# Side-chain swaps in a minibinder against a Microvirga DUF6894 protein

The problem at this site was how to cover greasy side chains that sit among acidic ones. Burying leucines and aromatic rings is generally favorable, but a carboxylate that loses its water needs a polar partner in return. The target was a DUF6894 domain-containing protein from Microvirga, possibly just one domain of it, and the binder was a 72-residue helical miniprotein. All structures and outcomes here were computed, not measured.

Target sequence: MRCFFHLVSTHESILDDTGIEFADLAAMQHEAARAIYELRQDDHNYEANWRDWQLNVVDEAGTLLMSVRLDMPPA

Starting binder: SSSFDSEETIERLQNILNEVKNGDMGPSVILAYKLLFRIYYRAFIQKSDDDDIKELAEKLKKEVEEVAKEKQ

The predicted pose of the binder on its target:
């Protein structure tokens, strides 16, 4: 399944027009969560710097597969 | 496509690096580009079985992190 990773905020967006092929939804969710986790470990100011940013992942049909607030730590 | 996605993905990673390197952007946009880079990097490393291309991707990952840190 091809997934598109849009990064959006209240003022601007970085739209993904290429997409990445994944075996299934769980594989995509795992890779996205892992990437977010790794960035948070490297950039201690992520809560302030990612304020109002979110990752929206959609398929080719535009169906929302995943939406994550980037300034919120995991549970 | 009939060709490997490796060339397209490496070009994508290079383009993101160039945006961070050359752009006049704030910390939030830099961090957003770093995340997009990391997602493409991780997906590429899983799929590729070419050690030279993997090494290039790892070099690009290190470079984007260094450039982003210098701009912050």

The binder began with helix 2 lying across the site. Its A32, L35 and I39 faced hydrophobic target residues, including F5, L7, W50 and W53, while its R38 and R42 paired with acids on a target helix. A script chose the swaps, always applying them to the running best, which was initially this design. Every swap refers to a binder position.

## K47->Y

K47->Y produced tighter predicted binding than the starting design. Toward the end of helix 2, lysine had hydrogen-bonded to the backbone of target E21. Tyrosine rested against target F22 instead, and binder Q46 lost its packing against target E31. An aromatic neighbor was plausibly worth more than an exposed hydrogen bond competing with water. This became the running best.

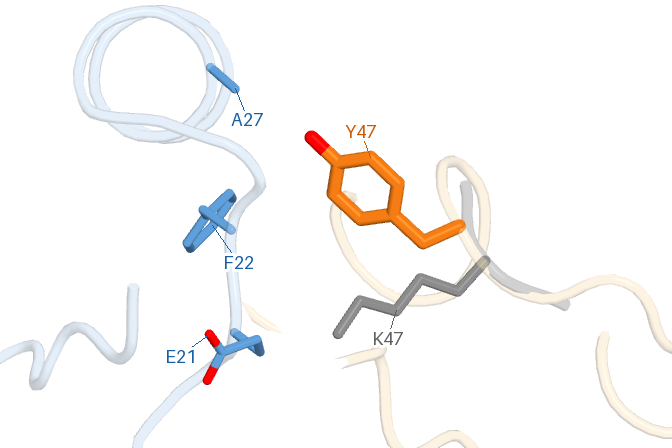
K47->Y near target E21, F22 and A27, with the old side chain gray, the new one orange and target residues blue. Throughout, dashed lines are the polar contacts of just the one model drawn; some don't hold up in repeat predictions, and the text doesn't count them.

## S3->H + E8->K + K34->I + L35->K

Relative to the running best, these swaps made a far poorer predicted binder, with no reliable placement on the target. Binder L35 had nestled among target A35, I36, L39, W50 and L70, a costly place to bury a lysine. Binder K8 also put a positive charge where glutamate had paired with target R2. Either could have hurt, and the four swaps were not separated.

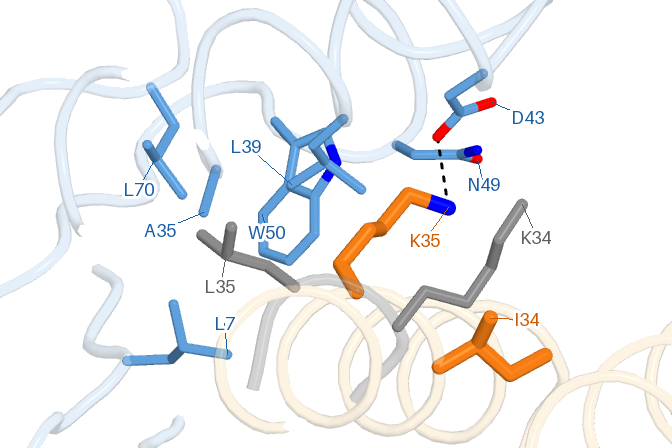
L35->K and K34->I with target A35, L39, W50 and L70.

## P27->Q

Following P27->Q, predicted binding was essentially unaltered. Both side chains only grazed target N49 from the start of helix 2, which suggested a peripheral position. Binder L31 lost contact with target Y46 at no evident cost. The swap was not kept.

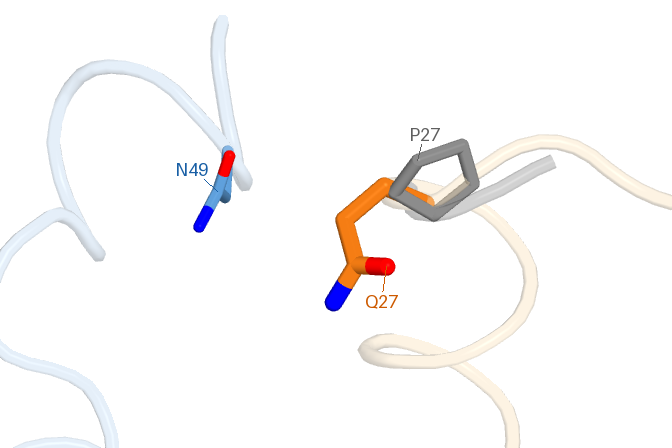
P27->Q beside target N49.

## V29->H + L31->I + I39->D + A43->I

This set produced far looser predicted binding than the running best, and the binder docked differently. Binder I39 had lain against target F5 and L55, and binder A43 against target I20 and F22. Neither replacement held a contact, while binder I31 ended up by target F5, E31, A32 and A35. Charge at 39 and crowding at 43 were both plausible causes.

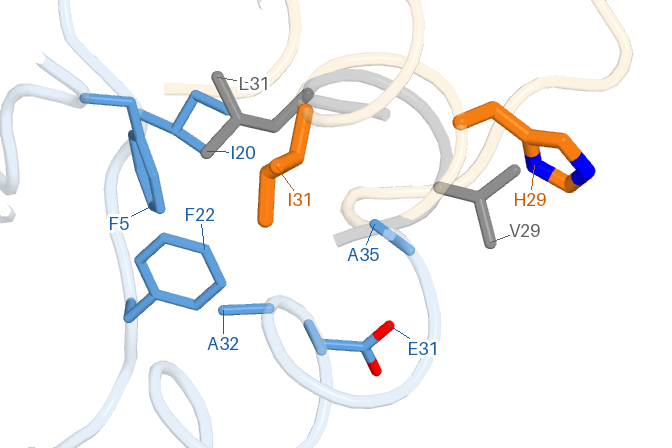
L31->I and V29->H near target F5, E31, A32 and A35, with the old binder laid onto the new pose.

## V29->D + L31->F + K34->F + Y47->I

These swaps made a much poorer predicted binder than the running best, and no trustworthy complex emerged. Binder D29 brought an acid near target E12, rings replaced the side chains that had met target W50 and L39, and binder Y47 no longer offered target F22 an aromatic partner. The cause could not be narrowed down.

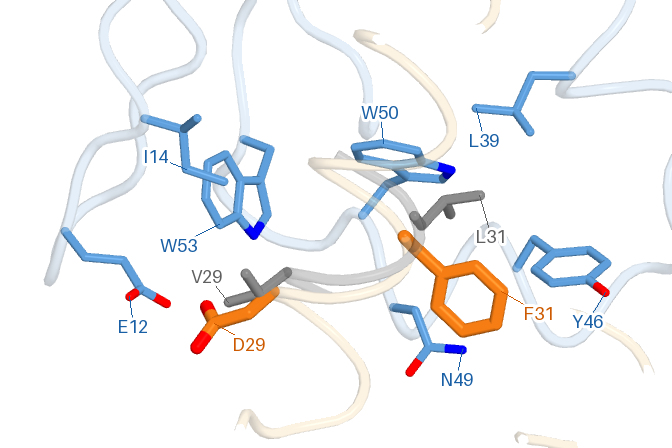
L31->F and V29->D with target E12, L39, Y46 and W50.

## R12->K + R38->S

Following R12->K + R38->S, predicted binding stayed about the same. On helix 1, lysine kept the salt bridge to target D16, added one to target D17 and hydrogen-bonded to target T18. Serine gave up the arginine's bridges to target E38 and D42. Either those mattered little or the gains at 12 offset them. Neither swap was kept.

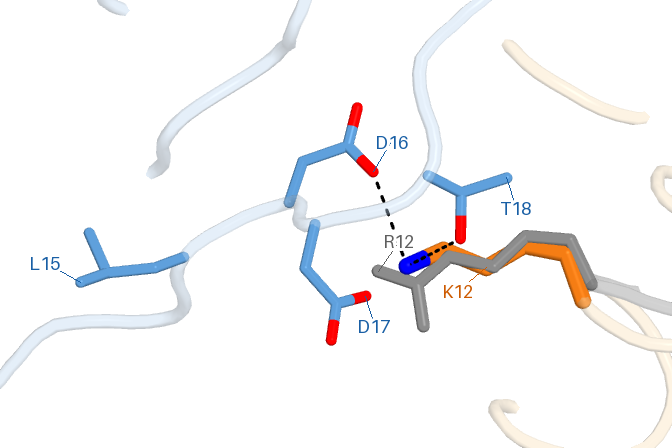
R12->K beside target D16, D17 and T18.

## L31->D + A32->I + Y33->M + R42->H

This combination produced looser predicted binding than the running best. Binder D31 hydrogen-bonded to target N49 but sat close to the like charge of target D43. Binder H42 kept a hydrogen bond to target E38 in place of salt bridges to target E31 and E38. Binder M33 still met target I14, and binder I32 reached further hydrophobic neighbors, so poorer electrostatics seemed a reasonable explanation.

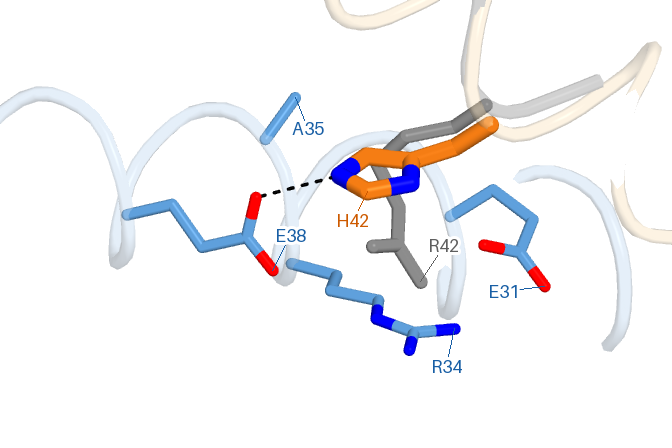
R42->H with target E31, R34, A35 and E38.

## E8->D + V29->A + A32->D + L36->I

Against the running best, these swaps made a far weaker predicted binder whose position was uncertain. Three were fairly conservative, whereas A32->D put a carboxylate where a methyl group had met target L7 and W53. That made it the chemical suspect, though this variant alone could not establish it.

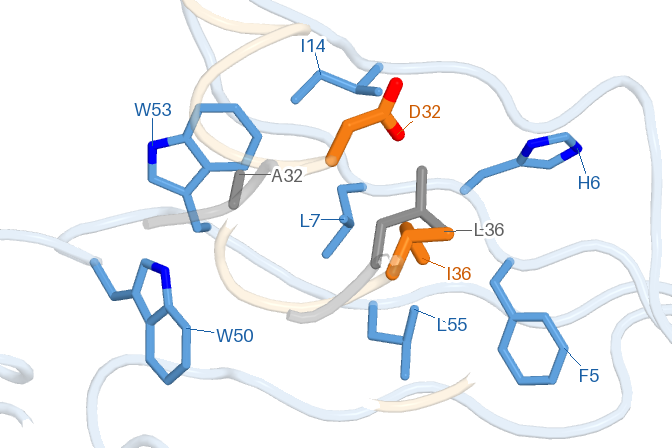
A32->D and L36->I near target F5, L7, I14 and W53, with the variant laid onto the earlier design's pose.

## A32->P + R38->A

Following this pair, predicted binding was sharply reduced. Proline touched target I14 and W50 as well as L7 and W53, but it cannot donate a helical backbone hydrogen bond, and nearby binder S28 and L31 lost packing. Alanine dropped the salt bridges at 38. Since the variant with serine there had held level, strain from proline seemed the likelier cause.

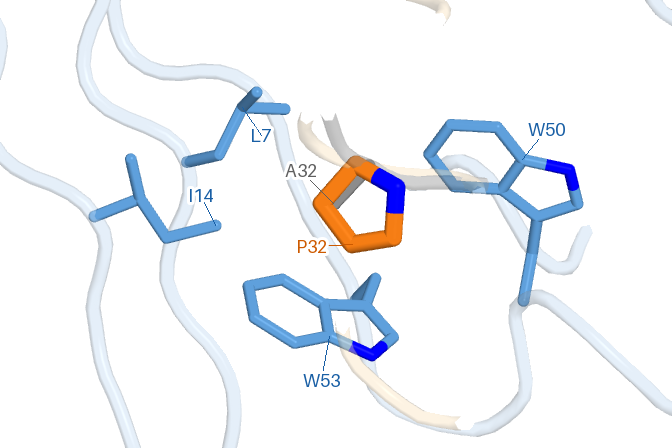
A32->P among target L7, I14, W50 and W53.

## S3->H + F4->Y + V29->N + Y40->N

These swaps produced much looser predicted binding than the running best. Binder Y40 had stretched along target D16, T18, G19 and I20, hydrogen-bonding to D16 and the G19 backbone. The shorter asparagine retained only target I20. The N-terminal replacements made no lasting contact, and binder N29 gained a hydrogen bond to target E12, so the missing tyrosine looked the most probable cause.

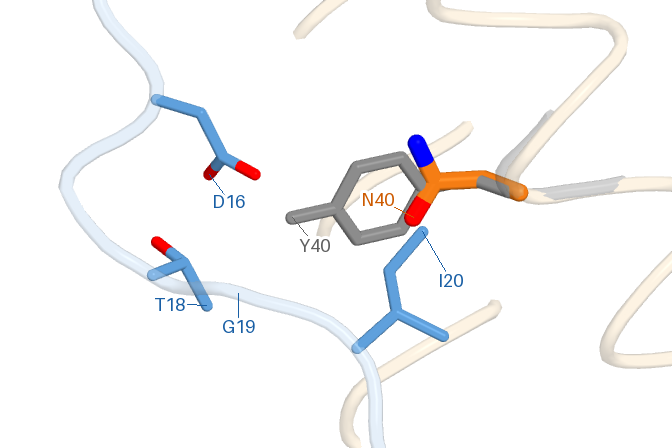
Y40->N with target D16, T18, G19 and I20.

## E8->D + K34->Y + Y40->E + A43->T

Relative to the running best, this set made a far poorer predicted binder that sat in a different orientation. Binder D8, E40 and T43 all lacked stable contacts, and binder Y34 now met target D16 and I20, former partners of Y40. Repulsion between glutamate and target D16 may have helped dislodge the original arrangement.

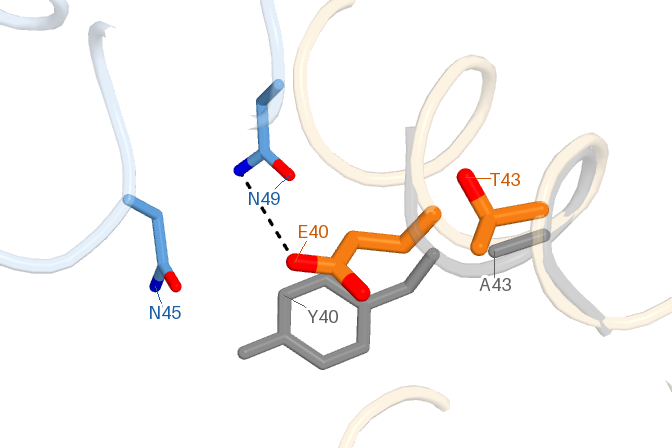
Y40->E and A43->T with target N45 and N49, the old binder laid onto the new pose.

## E8->M + R12->Y

Following E8->M + R12->Y, predicted binding was roughly unchanged. Helix 1 lost its salt bridges to target R2 and D16, with methionine only brushing target R2 and T18 and tyrosine lying against target D16 and T18. Binder R38 also let go of target D42. These ion pairs appeared replaceable, but the running best stayed in place.

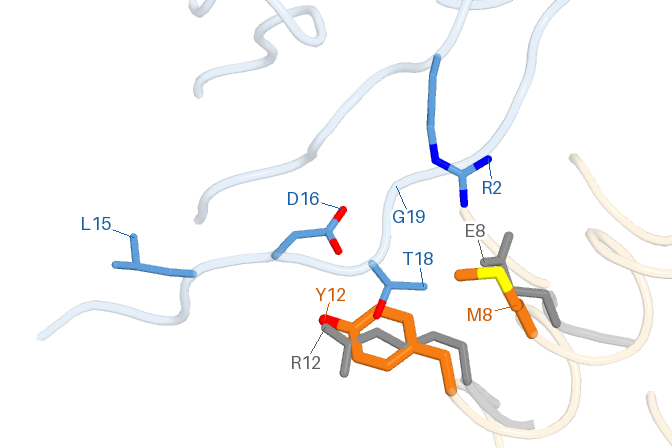
R12->Y and E8->M near target R2, D16 and T18.

## F4->H + P27->F + A32->L + I39->W

This group produced far looser predicted binding than the running best, with no dependable docking. Tryptophan may have been too large for the space binder I39 had filled against target F5 and L55. Leucine also added branched bulk by target L7 and W53, so the loss could not be assigned to one swap.

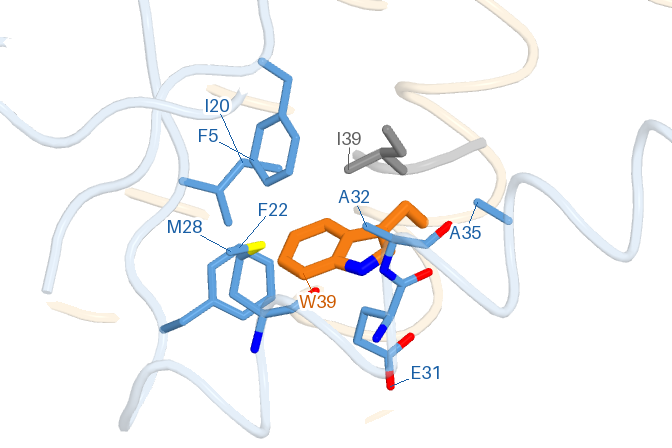
I39->W near target F5, I20, F22 and A35, with the variant laid onto the earlier design's pose.

## A32->D

Relative to the running best, A32->D alone made a far poorer predicted binder, again without a credible complex. Aspartate facing target L7 and W53 would presumably shed water with no countercharge to compensate. This swap was therefore sufficient to account for the loss in the earlier set containing it.

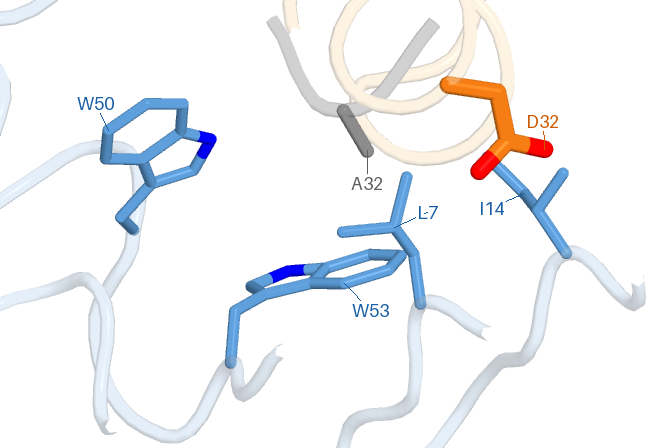
A32->D among target L7, I14, W50 and W53, with the variant laid onto the earlier design's pose.

## V29->K + R38->P

Following these swaps, predicted binding fell steeply. Binder K29 merely skimmed target I14, while proline removed the bridges to target E38 and D42. Binder S28 and L31 lost the same packing as in the other proline variant. Distortion of helix 2 was a plausible reason, although the lysine's share was unknown.

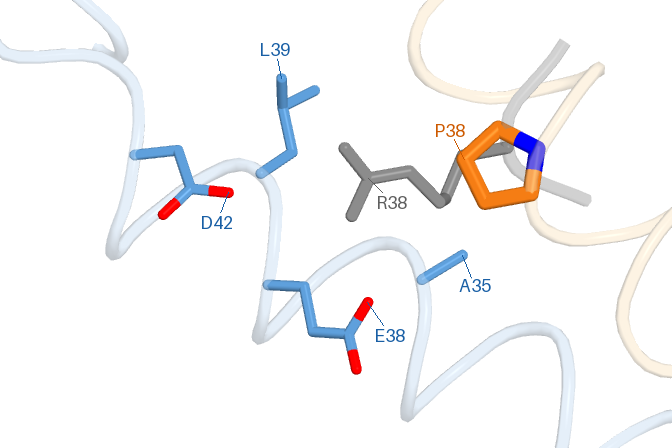
R38->P with target A35, E38, L39 and D42.

## S2->K + I10->L + R12->Q + L31->Q

This set produced tighter predicted binding and became the running best. Binder Q31 stayed against target W50, added a backbone hydrogen bond with it and hydrogen-bonded to target D43. A neutral amide plausibly suited this border between ring and acid. Binder Q12 replaced a salt bridge with hydrogen bonds to target D16 and T18. Binder K2 reached target E21, L36 settled against target D16, and L10 stayed off the interface. All four swaps carried forward, with none individually credited.

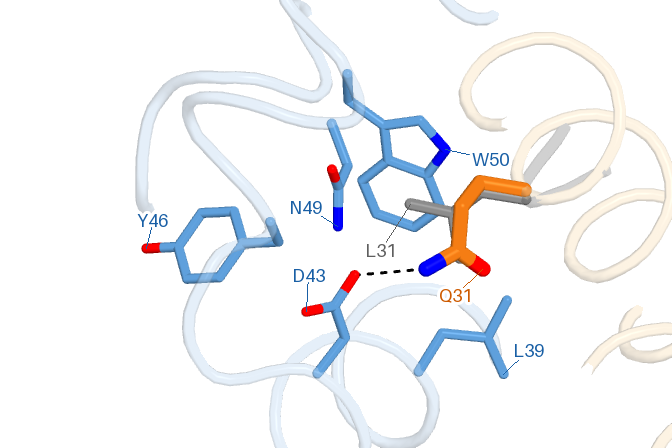
L31->Q beside target D43, Y46, N49 and W50.

## A32->M + Y40->H

Relative to the new running best, this pair made a poorer predicted binder. Methionine extended the contacts at 32 from target L7 and W53 to W50 and L70. Histidine kept the hydrogen bond to target D16 but lost the packing against it and the bond to the target G19 backbone. Binder K2 and F4 also slipped off target E21 and I20. The shorter ring at 40 may have loosened this edge.

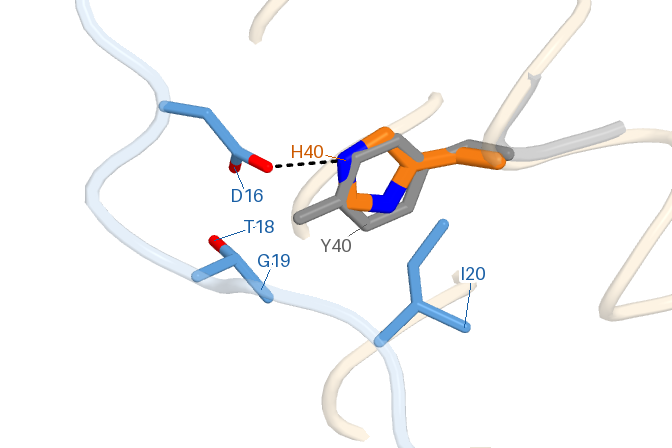
Y40->H with target D16, T18, G19 and I20.

## E8->V + L36->Y

Following E8->V + L36->Y, predicted binding was reduced. Valine lost contact with target R2 and T18. Tyrosine gained a hydrogen bond to target D16, but binder A32 and S28 lost packing against target L7 and W53, respectively. Because the variant with methionine at 8 had held level, crowding by the ring seemed the better guess.

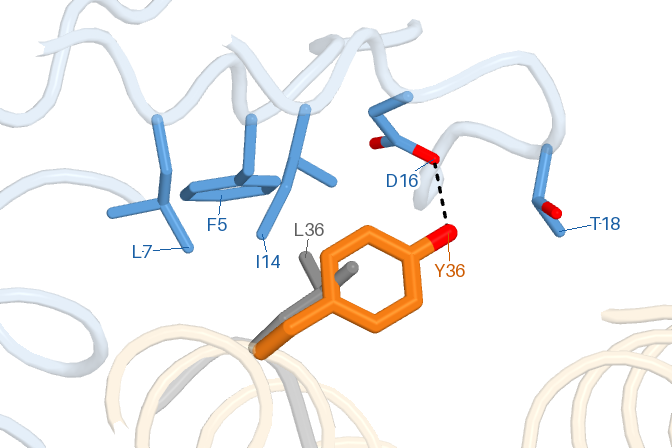
L36->Y near target F5, L7, I14 and D16.

## A32->M + F44->I

A32->M + F44->I produced tighter predicted binding than the running best, and both were kept. Methionine again reached target L7, W50, W53 and L70, this time with binder Y40 intact. Binder S28 moved from target W53 to N49, and Q31 exchanged its hydrogen bond to target D43 for packing. Fuller hydrophobic burial probably helped, but an indirect effect of I44, which like F44 made no stable target contact, could not be excluded.

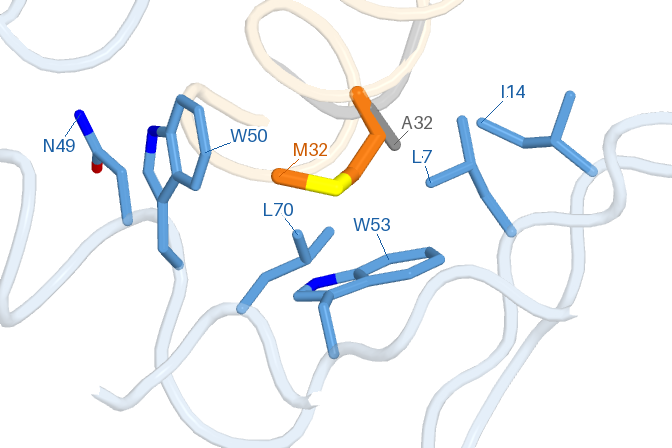
A32->M among target L7, W50, W53 and L70.

## What the predictions favored

The best design overall carried S2->K + I10->L + R12->Q + L31->Q + A32->M + F44->I + K47->Y. Its interface was modelled with confidence, and its predicted binding was far better than the start's.

Final binder: SKSFDSEETLEQLQNILNEVKNGDMGPSVIQMYKLLFRIYYRAIIQYSDDDDIKELAEKLKKEVEEVAKEKQ

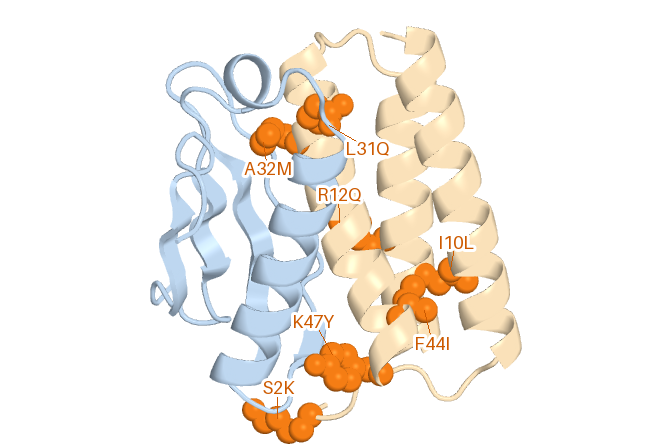
The final complex, with the target pale blue, the binder pale orange and side chains that differ from the start as orange spheres.

The predictions favored an unbroken helix 2 with a hydrophobic middle: flexible methionine at binder 32 against target L7, W50, W53 and L70, leucine at 35 beside it, and isoleucine at 39 over target F5. Further along, they favored tyrosine at 40 for target D16 through I20, a small alanine at 43, and tyrosine at 47 against target F22.

At the polar rim, the best model had neutral glutamines at binder 12 and 31, and arginine at 42 bridging target E31 and E38. Binder positions 8, 12, 27 and 38 each accepted a substitution in a variant with little predicted change.

The clearest thing to avoid was an acid at binder 32. On evidence from grouped swaps, the predictions also disfavored charge at 35 or 39, acids facing target D16 or D43, large rings at 36 or 39, shorter replacements for Y40, and proline in the middle of helix 2.